The target, small ribosomal subunit protein bS6 from an Omnitrophica bacterium: MNNYEAIFIIKSDKEENIEKAINQITKNVTDNKGKVLKTEKWGNKRLAYPIKKHKEGAYIKLNFSLDPLQVVKLDKACKLISGILRALIIKK

The starting binder, a nanobody (VHH): EVQLQASGGGLVQAGGSLRLSCAASRSLSDFLEMGWYRQAPGKQRELVASIDIIDYTYYPDSVKGRFAISRDNAENTVYLQMNSLKPEDTAVYYCNTAPPREPDFWGQGTQVTVSS

This is the structural model for those sequences.
């Protein structure tokens, strides 16, 4: 089990998209036998370039523990979430 | 508040190279993304390079393969290496940072002039 920090940029055109994406990310972590340690909502921010036609997104920071062998699986699962514009996973 | 000091501009002949520097008054780890923009007279400001906290980079097609963004966390400095410069690259170049919970910060511009 290693500690990770991830930053997600979520579609912010509807409030419900943000909460839905957070729930899906959390489920992906727990489905891979990880634990979410902290979730921080950082609010909306203009993007340097459009992603999927969105010019802004909601940033969240997630701290979690996960078996290193599951990180690629988690990354792939999160990329399938339609509400996520970008995911950045950083090993702690 | 963050202060950004852009430098390294100048006059260069077409085909030449320049390296721009953007020194930040705060740790680069405080920012999600840093970028270089340019604005030529009579044109809108456009992004030419960005680098994120895990070193993923983005370039528009107009500069891809010629420009390279990098950072030095120890010196709190972001660089733009510009190679194979063309007259159409002539512009004022600005650096920018995007902290997650604050407004974006902009540096003063540095002039790049490419003569034919």
């Amino acid at each position: 089990m290693n500690n990770y920090e991830a930053i997600f940029i979520i579609k912010s055109d509807k409030e419900e998209n943000i909460e839905k994406a957070i729930n899906q990310i959390t489920k992906n972590v727990t489905d891979n036998k990880g634990k979410v340690l902290k979730t921080e909502k950082w609010g909306n921010k203009r993007l340097a370039y459009p992603i999927k036609k969105h010019k802004e997104g909601a940033y969240i920071k997630l701290n979690f523990s996960l078996d290193p062998l599951q990180v690629v699986k988690l990354d792939k699962a999160c990329k399938l979430i339609s509400g996520i514009l970008r995911a950045l996973i950083i090993k702690k | 508040e963050v202060q950004l000091q852009a430098s390294g501009g100048g006059l260069v002949q077409a085909g030449g190279s320049l390296r721009l520097s953007c020194a930040a008054s705060r740790s680069l780890s405080d920012f999600l993304e840093m970028g270089w923009y340019r604005q030529a007279p009579g044109k809108q400001r456009e992004l030419v390079a960005s680098i994120d906290i895990i070193d993923y980079t983005y370039y528009p097609d107009s500069v891809k393969g010629r420009f390279a963004i990098s950072r030095d966390n120890a010196e709190n400095t972001v660089y733009l290496q510009m190679n194979s410069l063309k007259p159409e690259d002539t512009a004022v170049y600005y650096c920018n940072t995007a902290p997650p919970r604050e407004p974006d910060f902009w540096g003063q511009g540095t002039q790049v002039t490419v003569s034919s």

The site lay mostly on the target's β-strands. It offered aliphatic surface at Ile7, Ile9 and Leu88, aromatic rings at Trp42 and Tyr59, and positive charges at Lys45, Arg46, Lys61 and Arg86, with a loop contributing Leu47, Ala48 and Tyr49. Residues are numbered sequentially along each chain, not by an antibody scheme. All structures and binding effects described here were predicted by computation, not measured in experiments.

In the starting nanobody, Leu32 of CDR1 rested on target Ile7 and Tyr59, while Ile54 and Tyr58 of CDR2 met target Leu88 and Tyr49, respectively. CDR3 lay against target Trp42 and hydrogen-bonded through its backbone to Lys45. Salt bridges joined binder Glu33 and Asp52 to target Arg86, and binder Asp104 to target Lys45.

The first trial combined E33Q in CDR1 with D104E in CDR3 and was predicted to strengthen binding. Binder residue 33 gave up its salt bridge to target Arg86 and settled against Ala48, while the longer acid at 104 switched from target Lys45 to Arg46. Binder Tyr37 gained a hydrogen bond to the same arginine, Leu32 reached target Lys45, and Tyr56 took over from Asp52 in packing against target Arg86. Both replacements were kept, their separate contributions unresolved.

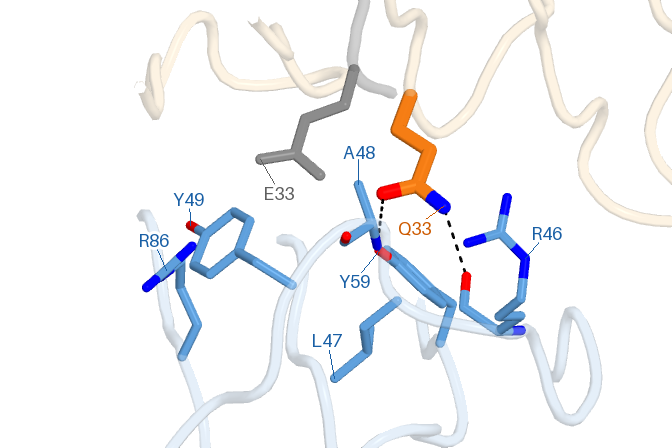
E33Q, with the old side chain in gray, the new one in orange, and target residues including Arg46, Ala48 and Arg86 in blue. Dashes in these pictures mark polar contacts in a single prediction; a bond that most other predictions lack is treated as absent in the text.

With I54L in CDR2 and P100R in CDR3, the modelled interface improved. Ile54 had touched only target Leu88, whereas leucine also reached Ile7 and Arg86, perhaps because it branches farther from the backbone. Arg100 preserved the proline's contact with target Trp42 and its backbone hydrogen bond to Lys45, although binder Leu47 lost target Tyr49. The pair was carried forward, and neither replacement could be credited alone.

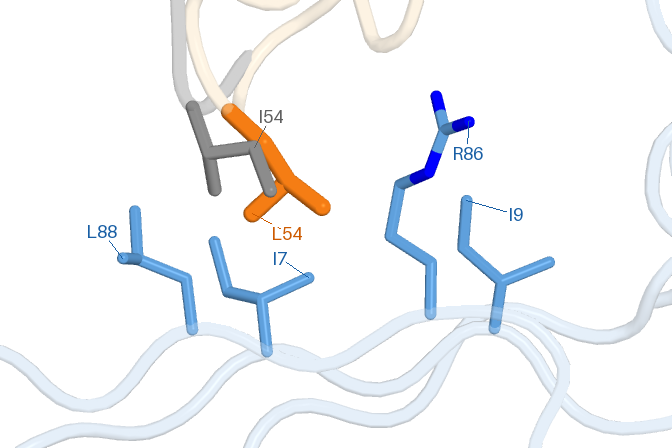
I54L among target Ile7, Ile9, Arg86 and Leu88.

Pairing Y58I with R100V was predicted to weaken binding greatly. Ile58 still met target Tyr49, and Val100 retained the contacts with target Trp42 and Lys45, but binder Leu54 separated from target Arg86. Short, β-branched side chains may have covered the two aromatic rings less well. The best design so far stayed unchanged.

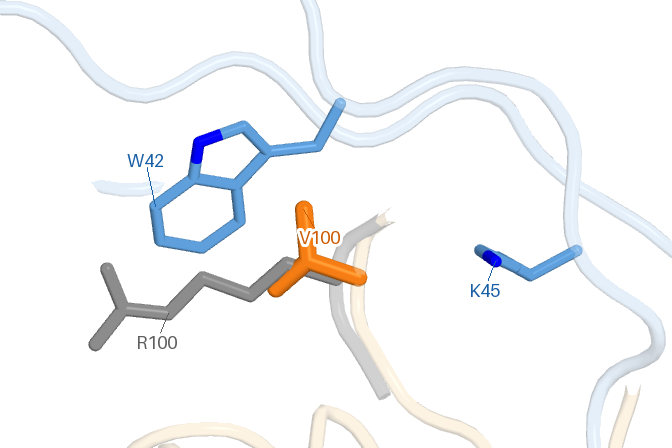
R100V beside target Trp42 and Lys45.

The combination of Y58F and E104L was inferior by the score. Phenylalanine maintained the contact with target Tyr49, but leucine could not replace the salt bridge to target Arg46 and found no steady partner. Binder Tyr37 also lost its hydrogen bond to that arginine. These polar losses plausibly outweighed a new contact between binder Leu54 and target Ile9, though the missing hydroxyl at 58 may also have mattered.

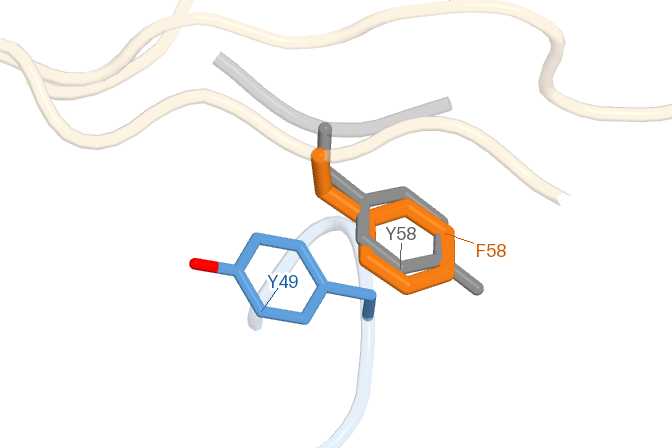
Y58F beside target Tyr49.

Y58M, tried alone, was predicted to be deleterious. Methionine lay against target Tyr49 as tyrosine had, and no other contact changed. A flexible thioether chain was probably a poorer partner for that ring than a flat, rigid aromatic group.

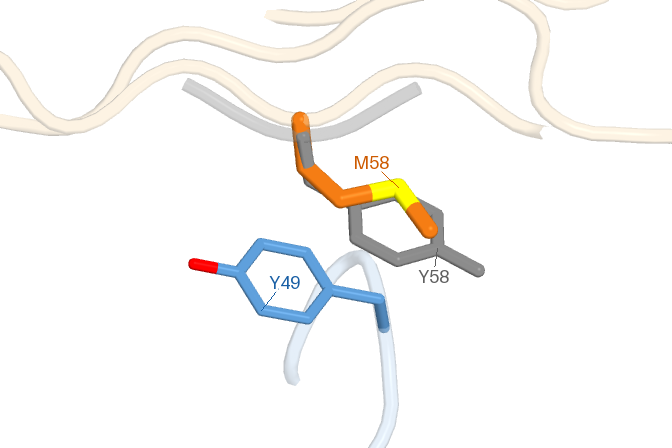
Y58M with target Tyr49.

When Q33V was combined with the reversion R100P, the modelled interface deteriorated sharply. No reliable bound arrangement emerged, so the new contacts could not be assigned. In the best design so far, Gln33 hydrogen-bonded to the backbone of target Arg46 and Ala48 and leaned on target Leu47. A valine side chain cannot make those bonds, and proline at 100 had been accommodated earlier, which cast suspicion on Q33V without isolating it.

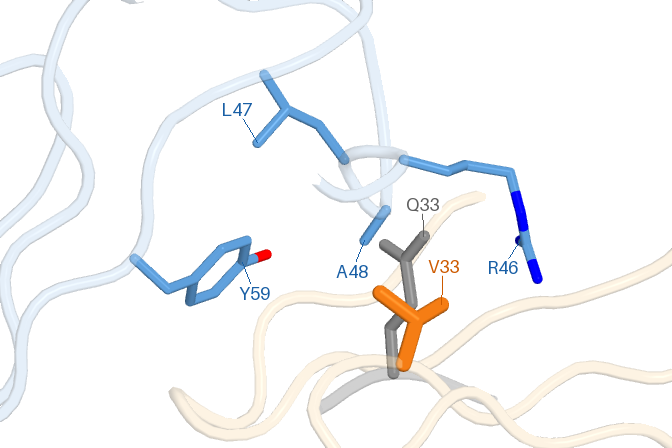
Q33V near target Arg46, Leu47, Ala48 and Tyr59.

The CDR1 replacement L32W was predicted to weaken binding. Leucine had fitted against target Trp42, Lys45 and Tyr59, and tryptophan, despite its size, lost Trp42. The hydrogen bonds from binder Gln33 to the backbone of target Arg46 and from the backbone of binder Glu102 to target Lys45 also disappeared, though Gln33 gained packing against target Ala48. The bulky indole seemed to have displaced its neighbours.

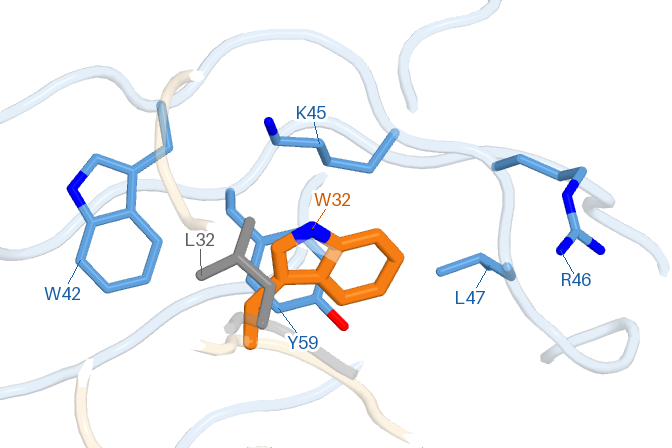
L32W among target residues including Trp42, Lys45 and Tyr59.

Shortening a CDR2 side chain by I53V was predicted to be roughly neutral. The residue stayed on target Ile7 and exchanged Trp42 for Tyr59. Binder Arg101 traded a salt bridge with target Glu40 for a hydrogen bond to the backbone of Lys41, while binder Gln33 and Leu54 gained packing against target Ala48 and Ile9, respectively. Gains and losses apparently balanced, and isoleucine was retained.

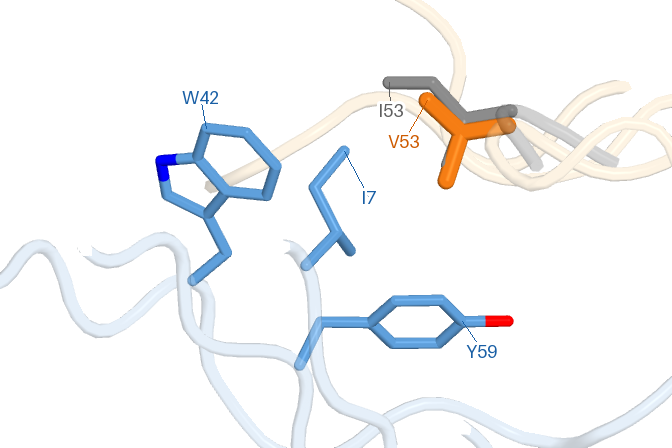
I53V with target Ile7, Trp42 and Tyr59.

A trial of S50V in CDR2 with P99D in CDR3 gave a design inferior by the score. Valine rested on target Ala48 and Tyr49, which serine had only grazed, and binder Ile53 reached target Tyr59. Asp99 kept the backbone hydrogen bond to target Lys45. However, binder Tyr37, Arg101 and Glu102 lost their polar links to target Arg46, Glu40 and Lys45, respectively. Removing the proline may have loosened CDR3.

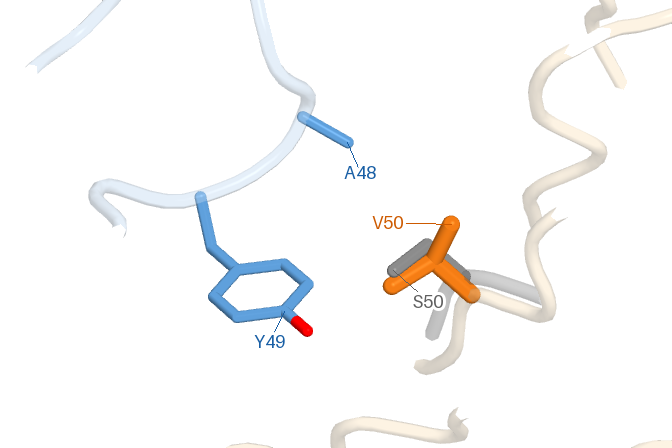
S50V beside target Ala48 and Tyr49.

Together, D52I and R100Q were predicted to be strongly deleterious, and the binder could no longer be placed with confidence. Asp52 had only brushed target Ile9 and Arg86, while Arg100 had engaged target Trp42 and Lys45. An acid near Arg86 may have been useful even without close contact, but either replacement could have been responsible.

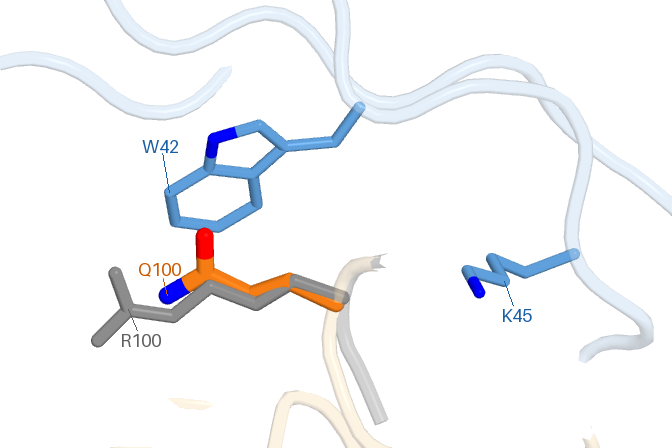
R100Q near target Trp42 and Lys45.

With Y58T alone, the modelled interface deteriorated. Threonine still touched target Tyr49, so no lost partner accounted for the result. As with methionine, the likely inference was that a broad ring suited this contact better than a nonaromatic side chain.

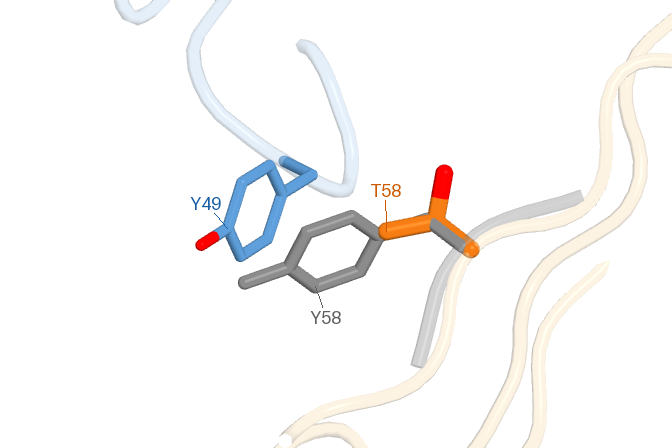
Y58T next to target Tyr49.

At the adjacent CDR2 position, T57I was predicted to be beneficial. Neither threonine nor isoleucine made a lasting contact with the target. Elsewhere, binder Gln33 gained packing against target Ala48, and the binder's framework Leu47 recovered target Tyr49. The effect was presumably indirect, perhaps through the local conformation of CDR2. This variant became the best design so far.

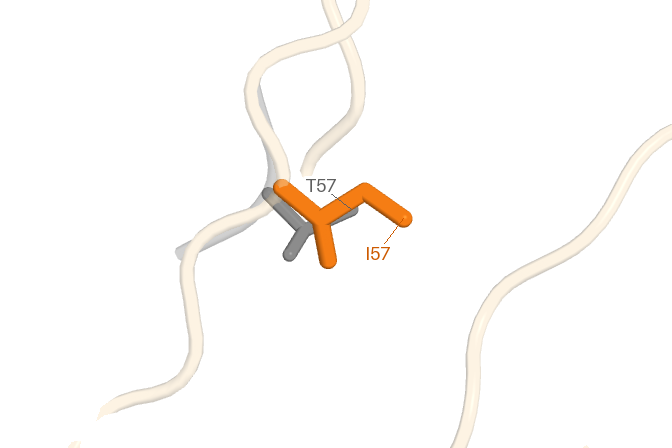
T57I, with no target residue close enough to be drawn.

The CDR3 replacements P99D and E104Q were predicted to weaken binding markedly. Asp99 lost the backbone hydrogen bond to target Lys45 and scarcely reached that residue. Gln104, similar in size to glutamate but uncharged, lost the salt bridge to target Arg46. The links from binder Tyr37 to target Arg46 and from binder Arg101 to target Glu40 also broke. As with E104L, removing the charge coincided with the loss of both interactions at Arg46.

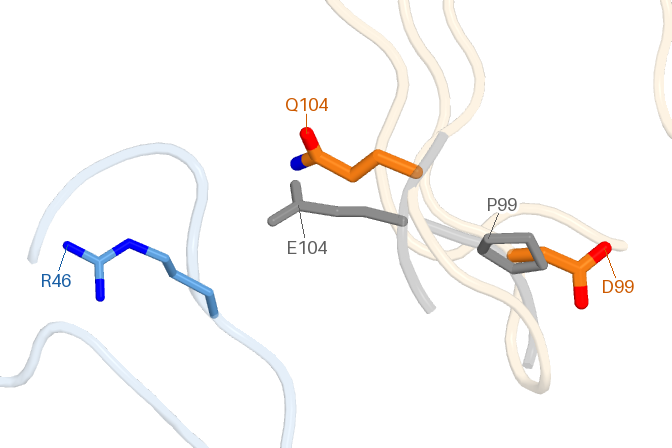
P99D and E104Q with target Arg46.

Q33D on its own was far inferior by the score. Glutamine had hydrogen-bonded to the backbone of target Arg46 and Ala48 and lain against target Leu47 and Ala48, whereas aspartate made only glancing contact with Arg46 and Tyr59. Shorter by a methylene and lacking a side-chain hydrogen-bond donor, it appeared unable to engage this stretch of backbone, however basic the surroundings.

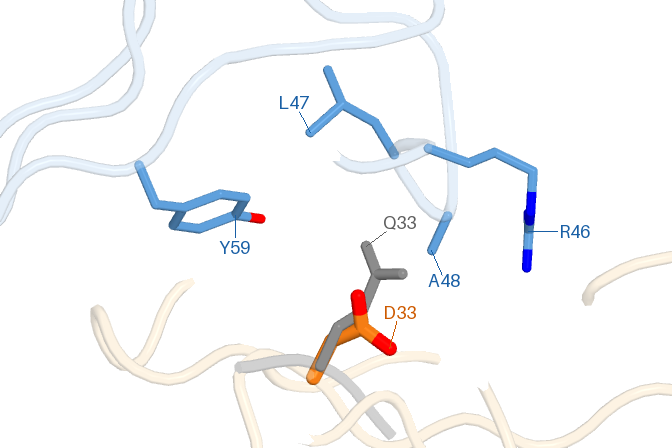
Q33D near target Arg46, Leu47, Ala48 and Tyr59.

The replacement L32I left predicted binding about the same. Isoleucine met target Trp42, Lys45 and Tyr59 just as leucine had, suggesting that the position tolerated altered branching more readily than the bulk of tryptophan. Leucine stayed in the design.

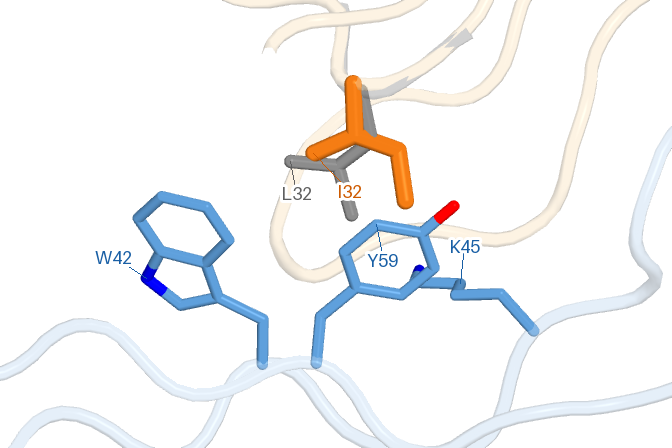
L32I among target Trp42, Lys45 and Tyr59.

In CDR3, A98Q was predicted to strengthen binding. Alanine had had no steady partner, and the longer glutamine reached target Lys45 and lay against it. The backbone hydrogen bonds from binder Pro99 and Glu102 to that lysine were lost, so the new packing may have more than compensated for them. Gln98 was carried forward.

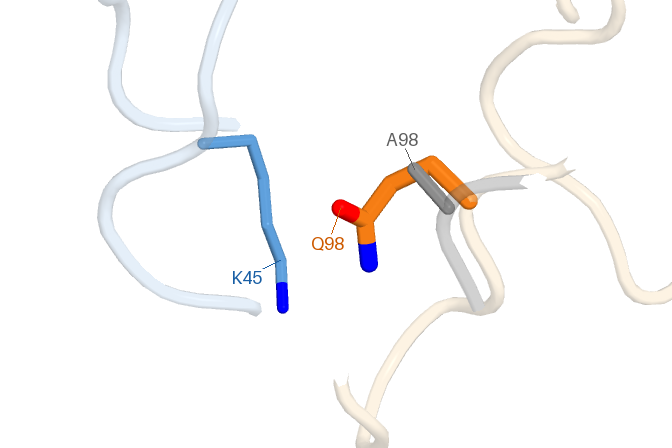
A98Q beside target Lys45.

The reversion E104D was predicted to be strongly deleterious. The contacts did not explain this: aspartate kept the salt bridge to target Arg46, binder Asn96 and Gln98 gained hydrogen bonds to that residue, and binder Ile53 gained contact with target Trp42. The trial nevertheless isolated a preference for glutamate in this design, possibly because its extra methylene allowed a less strained ion pair.

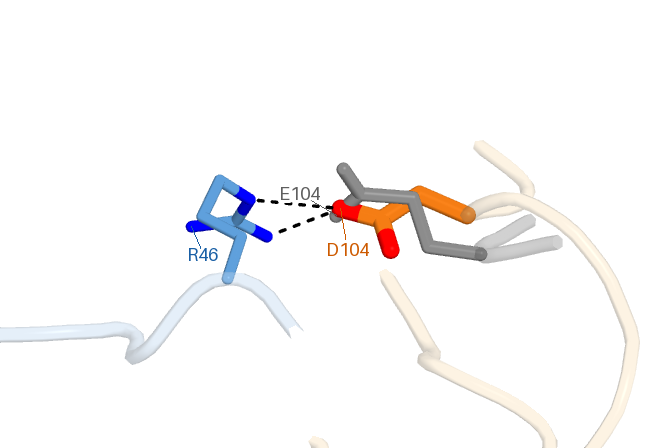
E104D beside target Arg46.

On combining Q33E with Y58H, the modelled interface deteriorated. Glu33 formed a salt bridge with target Arg86, as it had at the start, but gave up glutamine's hydrogen bonds and packing along target Arg46 to Ala48. His58 remained against target Tyr49. The ion pair may have been a poor exchange for those contacts, though the smaller, more polar ring at 58 could also have contributed.

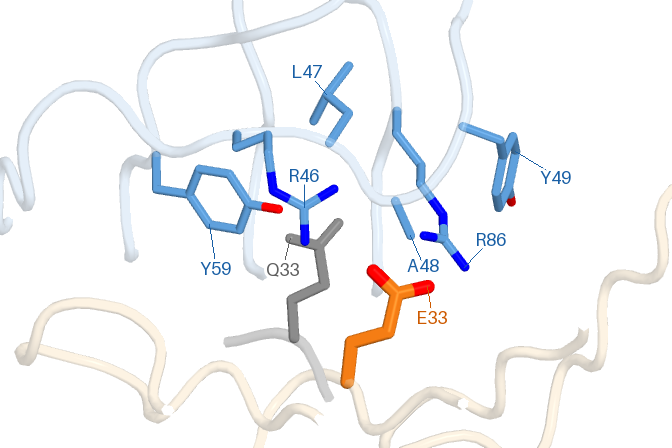
Q33E with target residues including Arg46, Ala48, Tyr49 and Arg86.

Q33E paired with R100P was inferior by the score to the best design so far. Here glutamate kept the hydrogen bond and packing at target Ala48 but lost target Arg46 and Leu47. Proline preserved the contacts with target Trp42 and Lys45 and removed a positive charge from near Lys61, while binder Leu54 lost target Ile9. Any relief of repulsion was apparently too small to offset the losses.

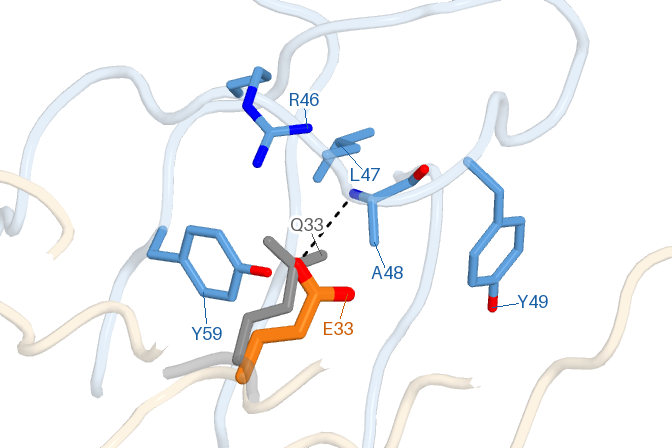
Q33E near target Arg46, Leu47, Ala48, Tyr49 and Tyr59.

The best design overall carried E33Q, I54L, T57I, A98Q, P100R and D104E. It was far superior to the start by the score, and its interface was predicted with confidence.

Its sequence: EVQLQASGGGLVQAGGSLRLSCAASRSLSDFLQMGWYRQAPGKQRELVASIDILDYIYYPDSVKGRFAISRDNAENTVYLQMNSLKPEDTAVYYCNTQPRREPEFWGQGTQVTVSS

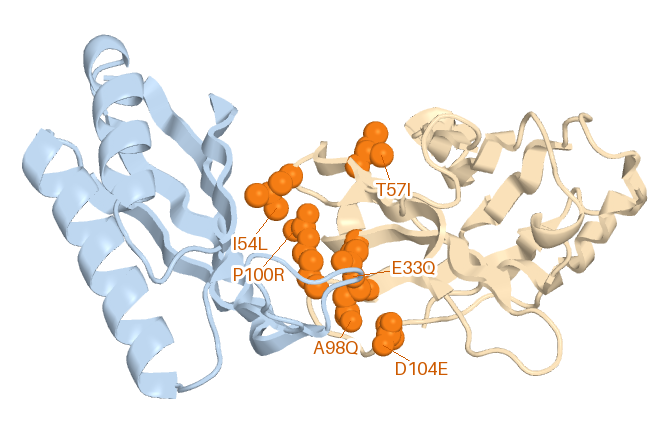
The whole final complex, with the target in pale blue, the binder in pale orange, and the side chains that differ from the start as orange spheres.

The predictions favored a binder that engaged the target segment from Lys45 to Tyr49 with side chains of suitable length and polarity. The clearest preferences were for glutamine at binder position 33, hydrogen-bonding to the target backbone; glutamate at 104, sharing target Arg46 with binder Tyr37; and tyrosine at 58, against target Tyr49. Glutamine at 98 added packing on target Lys45, and isoleucine at 57 helped without a steady contact of its own.

Around these residues, the predictions favored medium-sized aliphatic side chains: leucine or isoleucine at 32 against target Trp42 and Tyr59, and isoleucine or valine at 53 against target Ile7. Binder Leu54, spanning target Ile7, Ile9 and Arg86 to Leu88, and Arg100, on target Trp42, were supported only as a pair.

The replacements to avoid were tryptophan at 32, aspartate at 33 or 104, and methionine or threonine at 58. Glutamate or valine at 33, an uncharged residue at 104 and aspartate at 99 also fared poorly, although only tested in combinations. Despite the many basic residues at this site, negative charge alone did not ensure better predicted binding, which seemed to depend as much on the reach and hydrogen-bonding pattern of each side chain.